Single-residue changes in a minibinder against ribosomal protein L14e

The target was 50S ribosomal protein L14e from Peptoniphilus.

Target sequence: MEKTTRLTLGQIVKATRGRDEGKVFVIKEIVDDKMVKIVDGKTRKLEKPKLKKVSHLIISKEKIDLEEVTSDKNLRQRLKETEVFRG

Starting binder sequence: SILYSKEEDRLYDKYFELGLRKIEEIRRREGDSGEARRRIRELEDILTQMVYEPEKMIEELKRQLQ

Backbone model:
């Protein structure tokens, strides 16, 4: 299994399709090699992650440690601090 | 079987970043034109496929970024 086809919890991603297009999220759950659930602590809150196709996400190698995320507010702050996808 | 080396990781990181920079450049210089949107979408599709086919997509990015 090559490193680049292995999805990891906490990866920072950017949506390229749908209502979420252009927004940044974190992978909270991996359903399979084609489907994940994403959160951002704002429109996709921790308790209600959104199902998305991997093919509709730009997936970076940068991660947030989900074990350290304590709340939607904390997640929003951590995403605000990330540098990936900042133009 | 694919083996990851430091060189392969470096190439991945390089072209991933260059692809993202090019998308932002097109947005900044060309705005929201139909042609700009098509060019951006093409680059986005390449970047989304890097997780599955990194070597192929790096070659595609090299071609696009010439």
């Amino acid at each position: 299994m090559e490193k680049t086809t292995r999805l990891t919890l906490g990866q920072i991603v950017k949506a390229t399709r749908g209502r979420d297009e252009g927004k940044v999220f974190v992978i909270k759950e991996i359903v399979d090699d084609k489907m994940v659930k994403i959160v951002d602590g704002k429109t996709r809150k921790l308790e209600k992650p959104k199902l998305k196709k991997v093919s509709h996400l730009i997936i970076s190698k940068e991660k947030i440690d989900l074990e350290e995320v304590t709340s939607d507010k904390n997640l929003r702050q951590r995403l605000k601090e990330t540098e990936v996808f900042r133009g | 079987s694919i083996l990851y080396s430091k060189e392969e990781d470096r190439l991945y990181d390089k072209y991933f970043e260059l692809g993202l920079r090019k998308i932002e450049e097109i947005r900044r210089r060309e705005g929201d034109s139909g042609e700009a949107r098509r060019r951006i979408r093409e680059l986005e599709d390449i970047l989304t496929q890097m997780v599955y086919e990194p070597e192929k997509m790096i070659e595609e990015l090299k071609r696009q970024l010439q």

All structures and outcomes described here are computed predictions, and none was verified by measurement.

With the D32E change, predicted affinity held about level. Binder residue 32 lay in a loop, and neither aspartate nor the longer glutamate made steady contact with the target, which probably explains the lack of effect. The starting design remained the incumbent, the best design so far and the basis for the next variant.

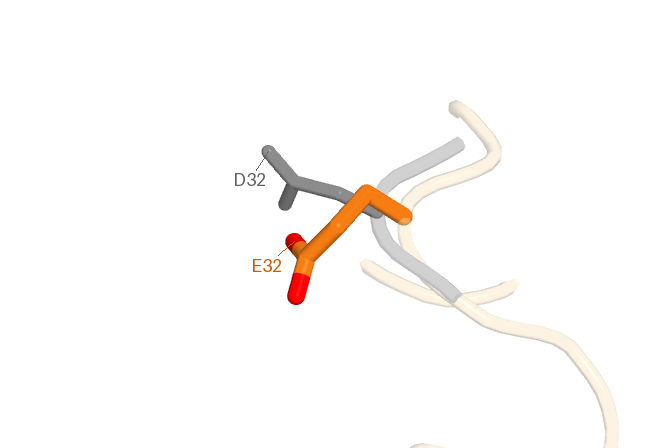
Close-up of D32E, with the old side chain in gray and the new one in orange; target residues, blue in the close-ups, are here too distant to be drawn. Dashes in these pictures mark polar contacts in a single prediction; a bond that most other predictions lack is treated as absent in the text.

The D13N variant was predicted to leave the binder less able to bind the target. Asp13, in the binder's first helix, had formed a salt bridge with target Lys61, whereas asparagine only grazed that lysine. Because the two side chains are similar in shape, the lost charge was the likely cause. The change was not kept.

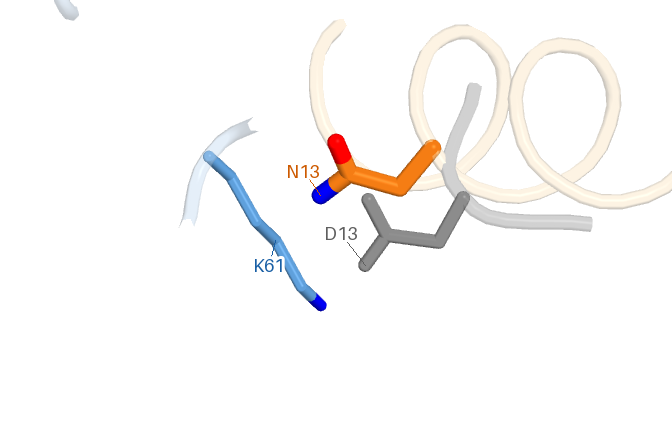
Close-up of D13N with target Lys61.

F16N sharply lowered modelled binding and was discarded. In the first helix, binder Phe16 had rested against target Ile58, Ile59, Ser60 and Phe85. The variant could not be placed on the target with confidence, so its contacts were unknown, but a small polar amide would be expected to suit this mostly hydrophobic patch poorly.

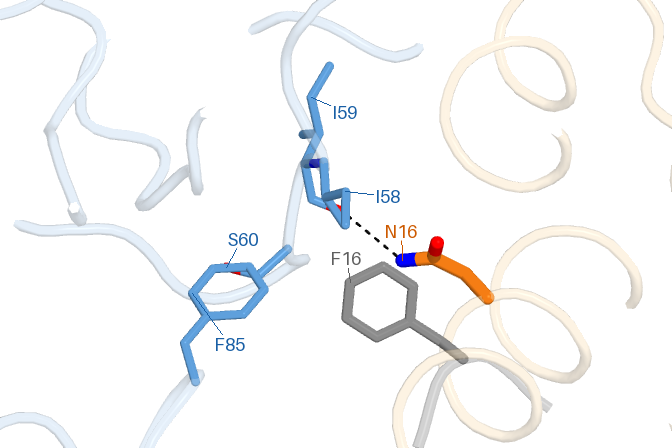
Close-up of F16N with target Ile58, Ile59, Ser60 and Phe85.

Evaluation of R41K suggested poorer predicted binding, and the incumbent stood. Arg41, in the binder's second helix, had formed a salt bridge with target Glu21 and lain against target Arg17 despite their like charges. Lysine kept the salt bridge and added a hydrogen bond to the backbone of target Thr16, a residue that binder Thr48 now also touched. However, it stayed near Arg17 without packing against it, and so may have kept the repulsion while losing the compensating contact.

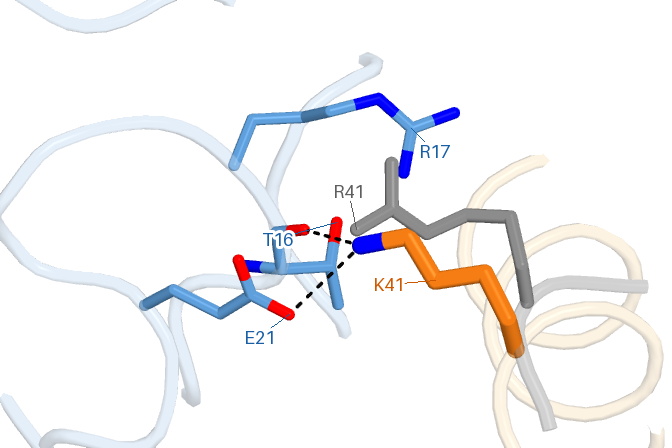
Close-up of R41K with target Thr16, Arg17 and Glu21.

Compared with the incumbent, the R41W variant was expected to bind far more weakly. Tryptophan only brushed target Arg17 and Glu21, giving up both the packing and the salt bridge. Its bulky, rigid ring was probably a poor match for this charged surface, and arginine was retained.

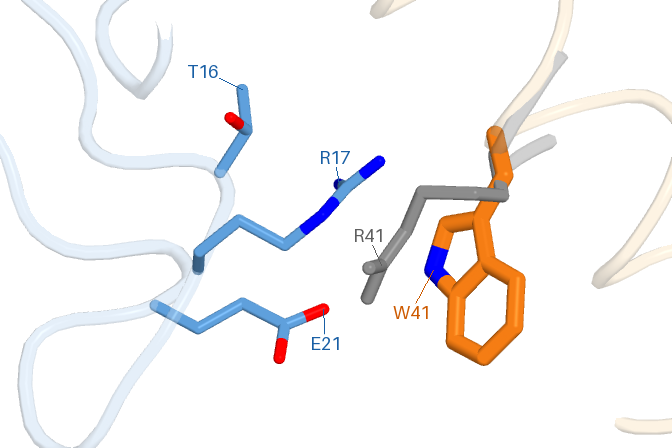
Close-up of R41W with target Thr16, Arg17 and Glu21.

As a result of L47M, computed affinity decreased, so the change was dropped. Both side chains reached from the second helix to target Ile58. Elsewhere, binder Val51 gained contact with target Ile59, and binder Glu24 lost contact with target Gly87. These contacts did not clearly explain the decline, although flexible methionine generally costs more to fix in place than leucine.

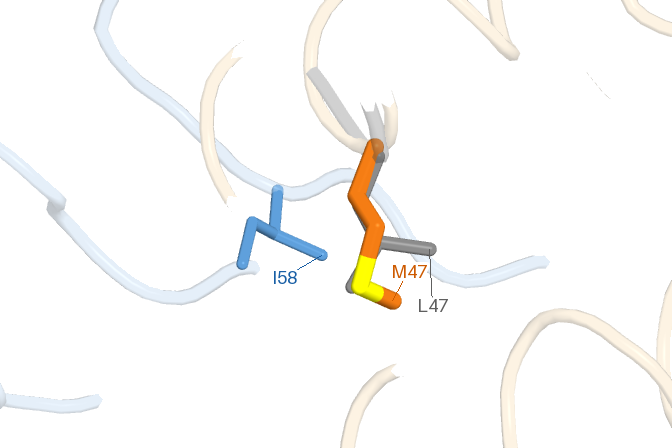
Close-up of L47M with target Ile58.

The Y12N variant was predicted to be less able to bind. Tyr12, in the binder's first helix, had lain against target Lys61, while asparagine made no lasting contact. An aromatic ring can cover the hydrocarbon stem of a lysine, which the short amide presumably could not reach. Tyrosine stayed.

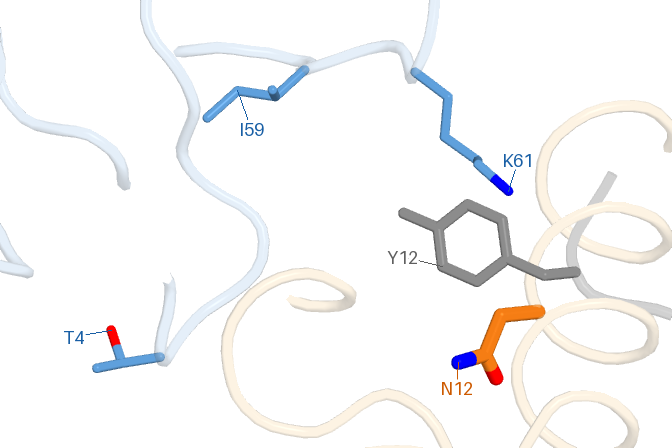
Close-up of Y12N with target Thr4, Ile59 and Lys61.

F16H greatly lowered predicted binding and was rejected. Histidine exchanged the packing across target Ile58, Ile59, Ser60 and Phe85 for a hydrogen bond to the Ile59 backbone. The binder shifted, and target Lys61 lost both its salt bridge with binder Asp9 and its contact with binder Tyr12. Satisfying the polar ring may have pulled the first helix out of position.

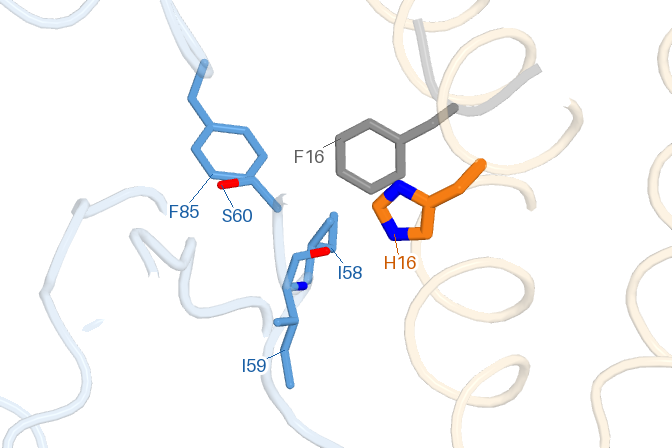
Close-up of F16H with target Ile58, Ile59, Ser60 and Phe85.

Modelling of Y4S suggested poorer binding to the target. Binder Tyr4, near the start of the first helix, had touched target Thr4, and serine found no steady partner. The smaller side chain probably gave up useful packing, and it was not carried forward.

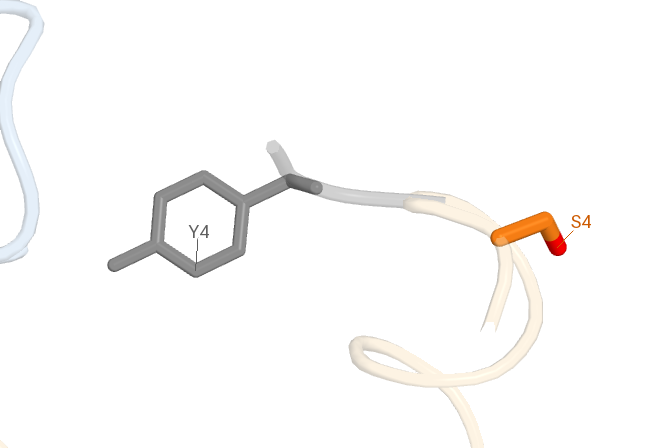
Close-up of Y4S, with the old binder laid onto the new pose and no target residue near enough to be drawn.

The R41N variant was expected to bind more weakly than the incumbent and was set aside. Short and neutral, asparagine kept neither the packing on target Arg17 nor the salt bridge with target Glu21. Together with the lysine and tryptophan variants, this suggested that the site favored arginine's combination of reach, charge and a flat end group.

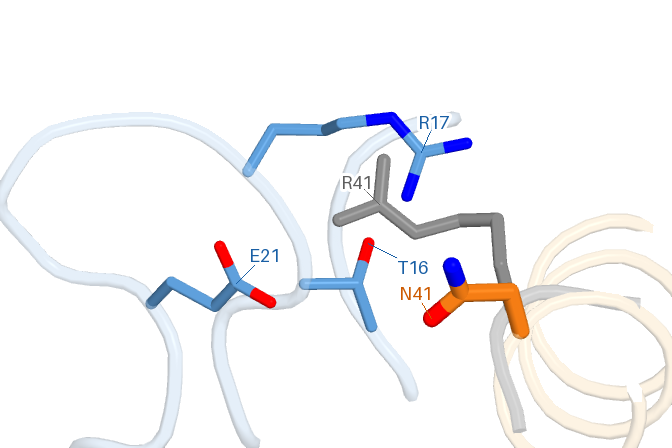
Close-up of R41N with target Thr16, Arg17 and Glu21.

As a result of T48F, predicted affinity fell steeply. Binder Thr48, in the second helix, had hydrogen-bonded to the backbone of target Ser55 and nestled against Ser55, Leu57 and Ile58. Phenylalanine lost that bond and lay against target Val54, Ser55 and Ile59. Binder Glu44 traded its contact with target Ile58 for a salt bridge with target Arg17, and binder Val51 reached target Ile59. These gains apparently could not offset the missing hydroxyl and added bulk, and threonine was kept.

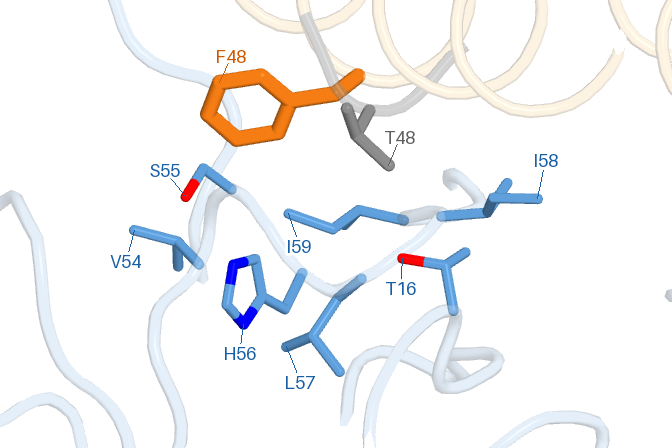
Close-up of T48F with target Thr16 and Val54 through Ile59.

The F16V variant was predicted to leave the binder better able to bind, and it became the incumbent. Valine only lightly touched target Ile58, Ile59 and Phe85, but binder Tyr12 now packed against Ile59 and hydrogen-bonded to its backbone. Binder Asp9 and Asp13 lost their salt bridges with target Lys61 while remaining in contact with it, and binder Glu24 lost contact with target Gly87. A smaller but still nonpolar residue may have let the helix settle so that Tyr12 could engage the target strand.

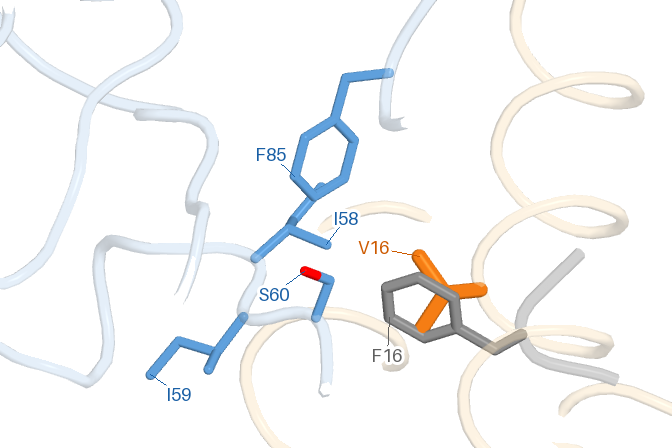
Close-up of F16V with target Ile58, Ile59, Ser60 and Phe85.

On this new background, D13Y strongly lowered modelled binding and was not kept. Binder Asp13 had contacted target Ser60 and Lys61 and hydrogen-bonded to the Lys61 backbone, close to the like charge of target Glu62. Tyrosine kept the packing but bonded instead to target Gln11 and the backbone of target Arg6. The binder moved, bringing its Tyr4 to target Thr4 and Arg6 and its Lys6 into a salt bridge with target Glu2. The likely cost was that binder Tyr12 lost its hold on target Ile59, and binder Asp9 left target Lys61.

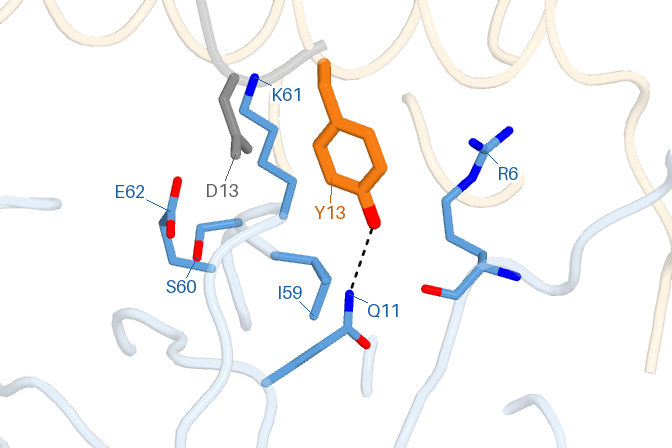
Close-up of D13Y with target Arg6, Gln11 and Ile59 through Glu62.

Evaluation of T48I suggested much poorer predicted binding, leaving the incumbent in place. Isoleucine still touched target Thr16 and Ser55, but lost the contact with target Leu57 and the hydrogen bond to the Ser55 backbone. Binder Tyr4 gained contact with target Arg6. Since isoleucine is branched like threonine, this result and T48F together pointed to the hydroxyl as important, though size may also have mattered.

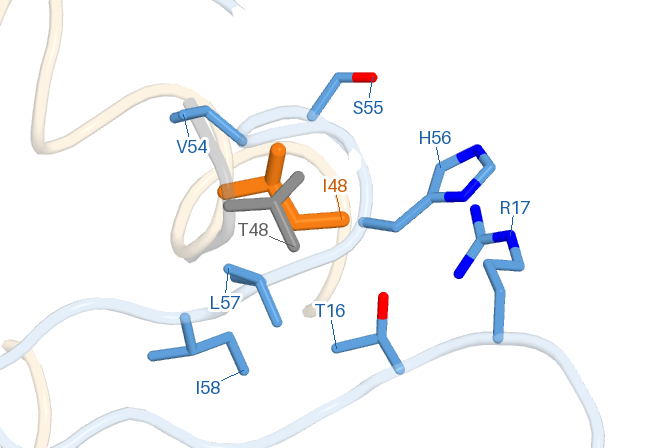
Close-up of T48I with target Thr16, Arg17 and Val54 through Ile58.

Relative to the incumbent, the V16Y variant was expected to bind far more weakly, and valine was retained. Tyrosine pressed more fully against target Ile58 and Ile59 and hydrogen-bonded to the Ile59 backbone. The pose changed, with binder Tyr4, Asp9 and Tyr12 all engaging target Arg6, while Tyr12 left target Ile59 and Asp9 left target Lys61. As with histidine, a polar ring bonding to this backbone seemed to displace the rest of the helix.

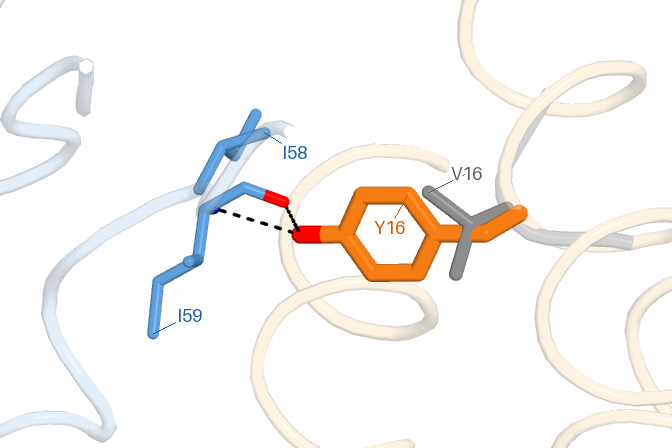
Close-up of V16Y with target Ile58 and Ile59, the old binder laid onto the new pose.

As a result of Y52L, computed affinity dropped sharply. Binder Tyr52, in the second helix, had lain against target Thr5 and Val54 and hydrogen-bonded to the backbone of target Asp33. Leucine made no steady contact, presumably for want of both reach and a hydroxyl. A new salt bridge from binder Asp9 to target Arg6 and a contact from binder Glu44 to target Thr16 did not compensate, and the change was discarded.

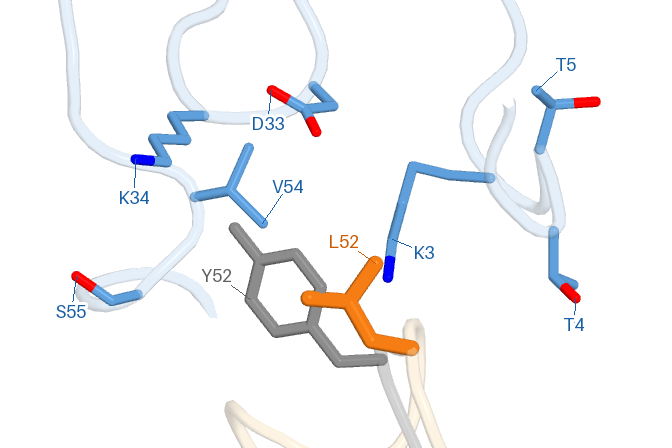
Close-up of Y52L with nearby target residues, including Thr5, Asp33 and Val54.

The D13M variant was predicted to be better able to bind, and it replaced the incumbent. Methionine kept the packing on target Ser60 and Lys61, gave up the backbone hydrogen bond, and removed the negative charge beside target Glu62. Binder Asp9 regained its salt bridge with Lys61, binder Glu44 and Thr48 gained contacts with target Thr16 and His56 respectively, and binder Tyr12 lost contact with target Ser60. The contrast with D13N may reflect both methionine's longer nonpolar chain and the background, since after F16V the aspartate no longer had a salt bridge to lose.

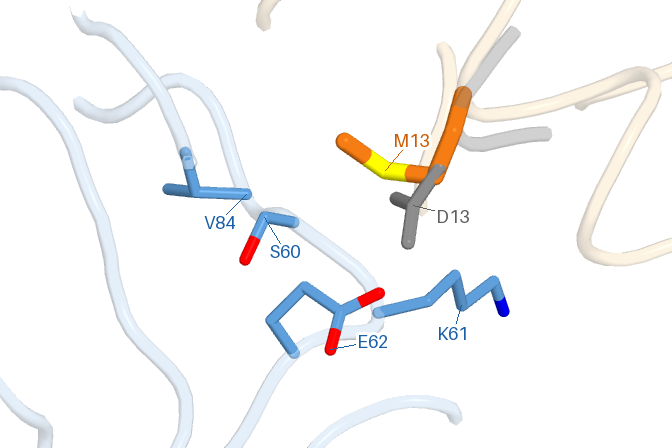
Close-up of D13M with target Ser60, Lys61, Glu62 and Val84.

The best design overall carried F16V and D13M. It was predicted to bind better than the starting design, and its interface was modelled with confidence.

Final binder sequence: SILYSKEEDRLYMKYVELGLRKIEEIRRREGDSGEARRRIRELEDILTQMVYEPEKMIEELKRQLQ

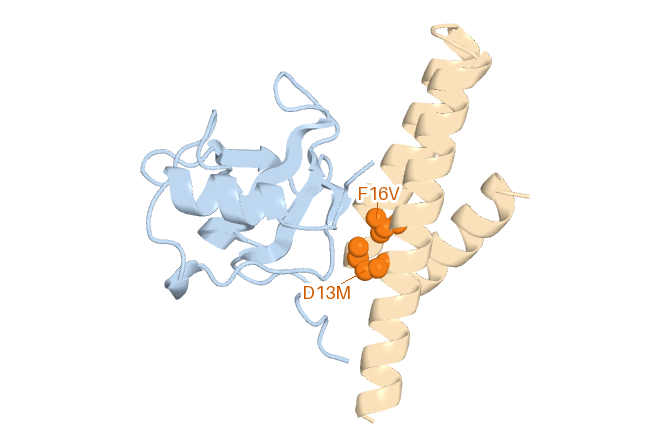
The whole final complex, with the target in pale blue, the binder in pale orange and the side chains that differ from the start as orange spheres.

Taken together, the predictions favored a binder whose two helices covered target Val54 to Lys61 and hydrogen-bonded to exposed backbone. On the second helix, they favored a compact hydroxyl-bearing threonine at position 48 for target Ser55 and a tyrosine at 52 for target Asp33 and Val54. Purely hydrophobic replacements at either site brought large predicted losses. Leucine was preferred to methionine at 47, against target Ile58. Arginine was the best residue tried at 41, where in the final design it met target Thr16 and Arg17 without the earlier salt bridge. Binder Asp9, Leu20, Glu44, Asp45 and Val51 also lay in the final interface but were never varied.

On the first helix, the predictions favored tyrosine at 12, against target Ile59 and Lys61, and a small nonpolar residue at 16. With valine there, they favored flexible, uncharged methionine at 13, beside target Ser60 and Lys61. Tyrosine was also preferred to serine at 4 in the starting design. They argued against polar side chains at 16, bulky rings at 13, 41 and 48, and changes that gained a local hydrogen bond while shifting the binder's pose on the target.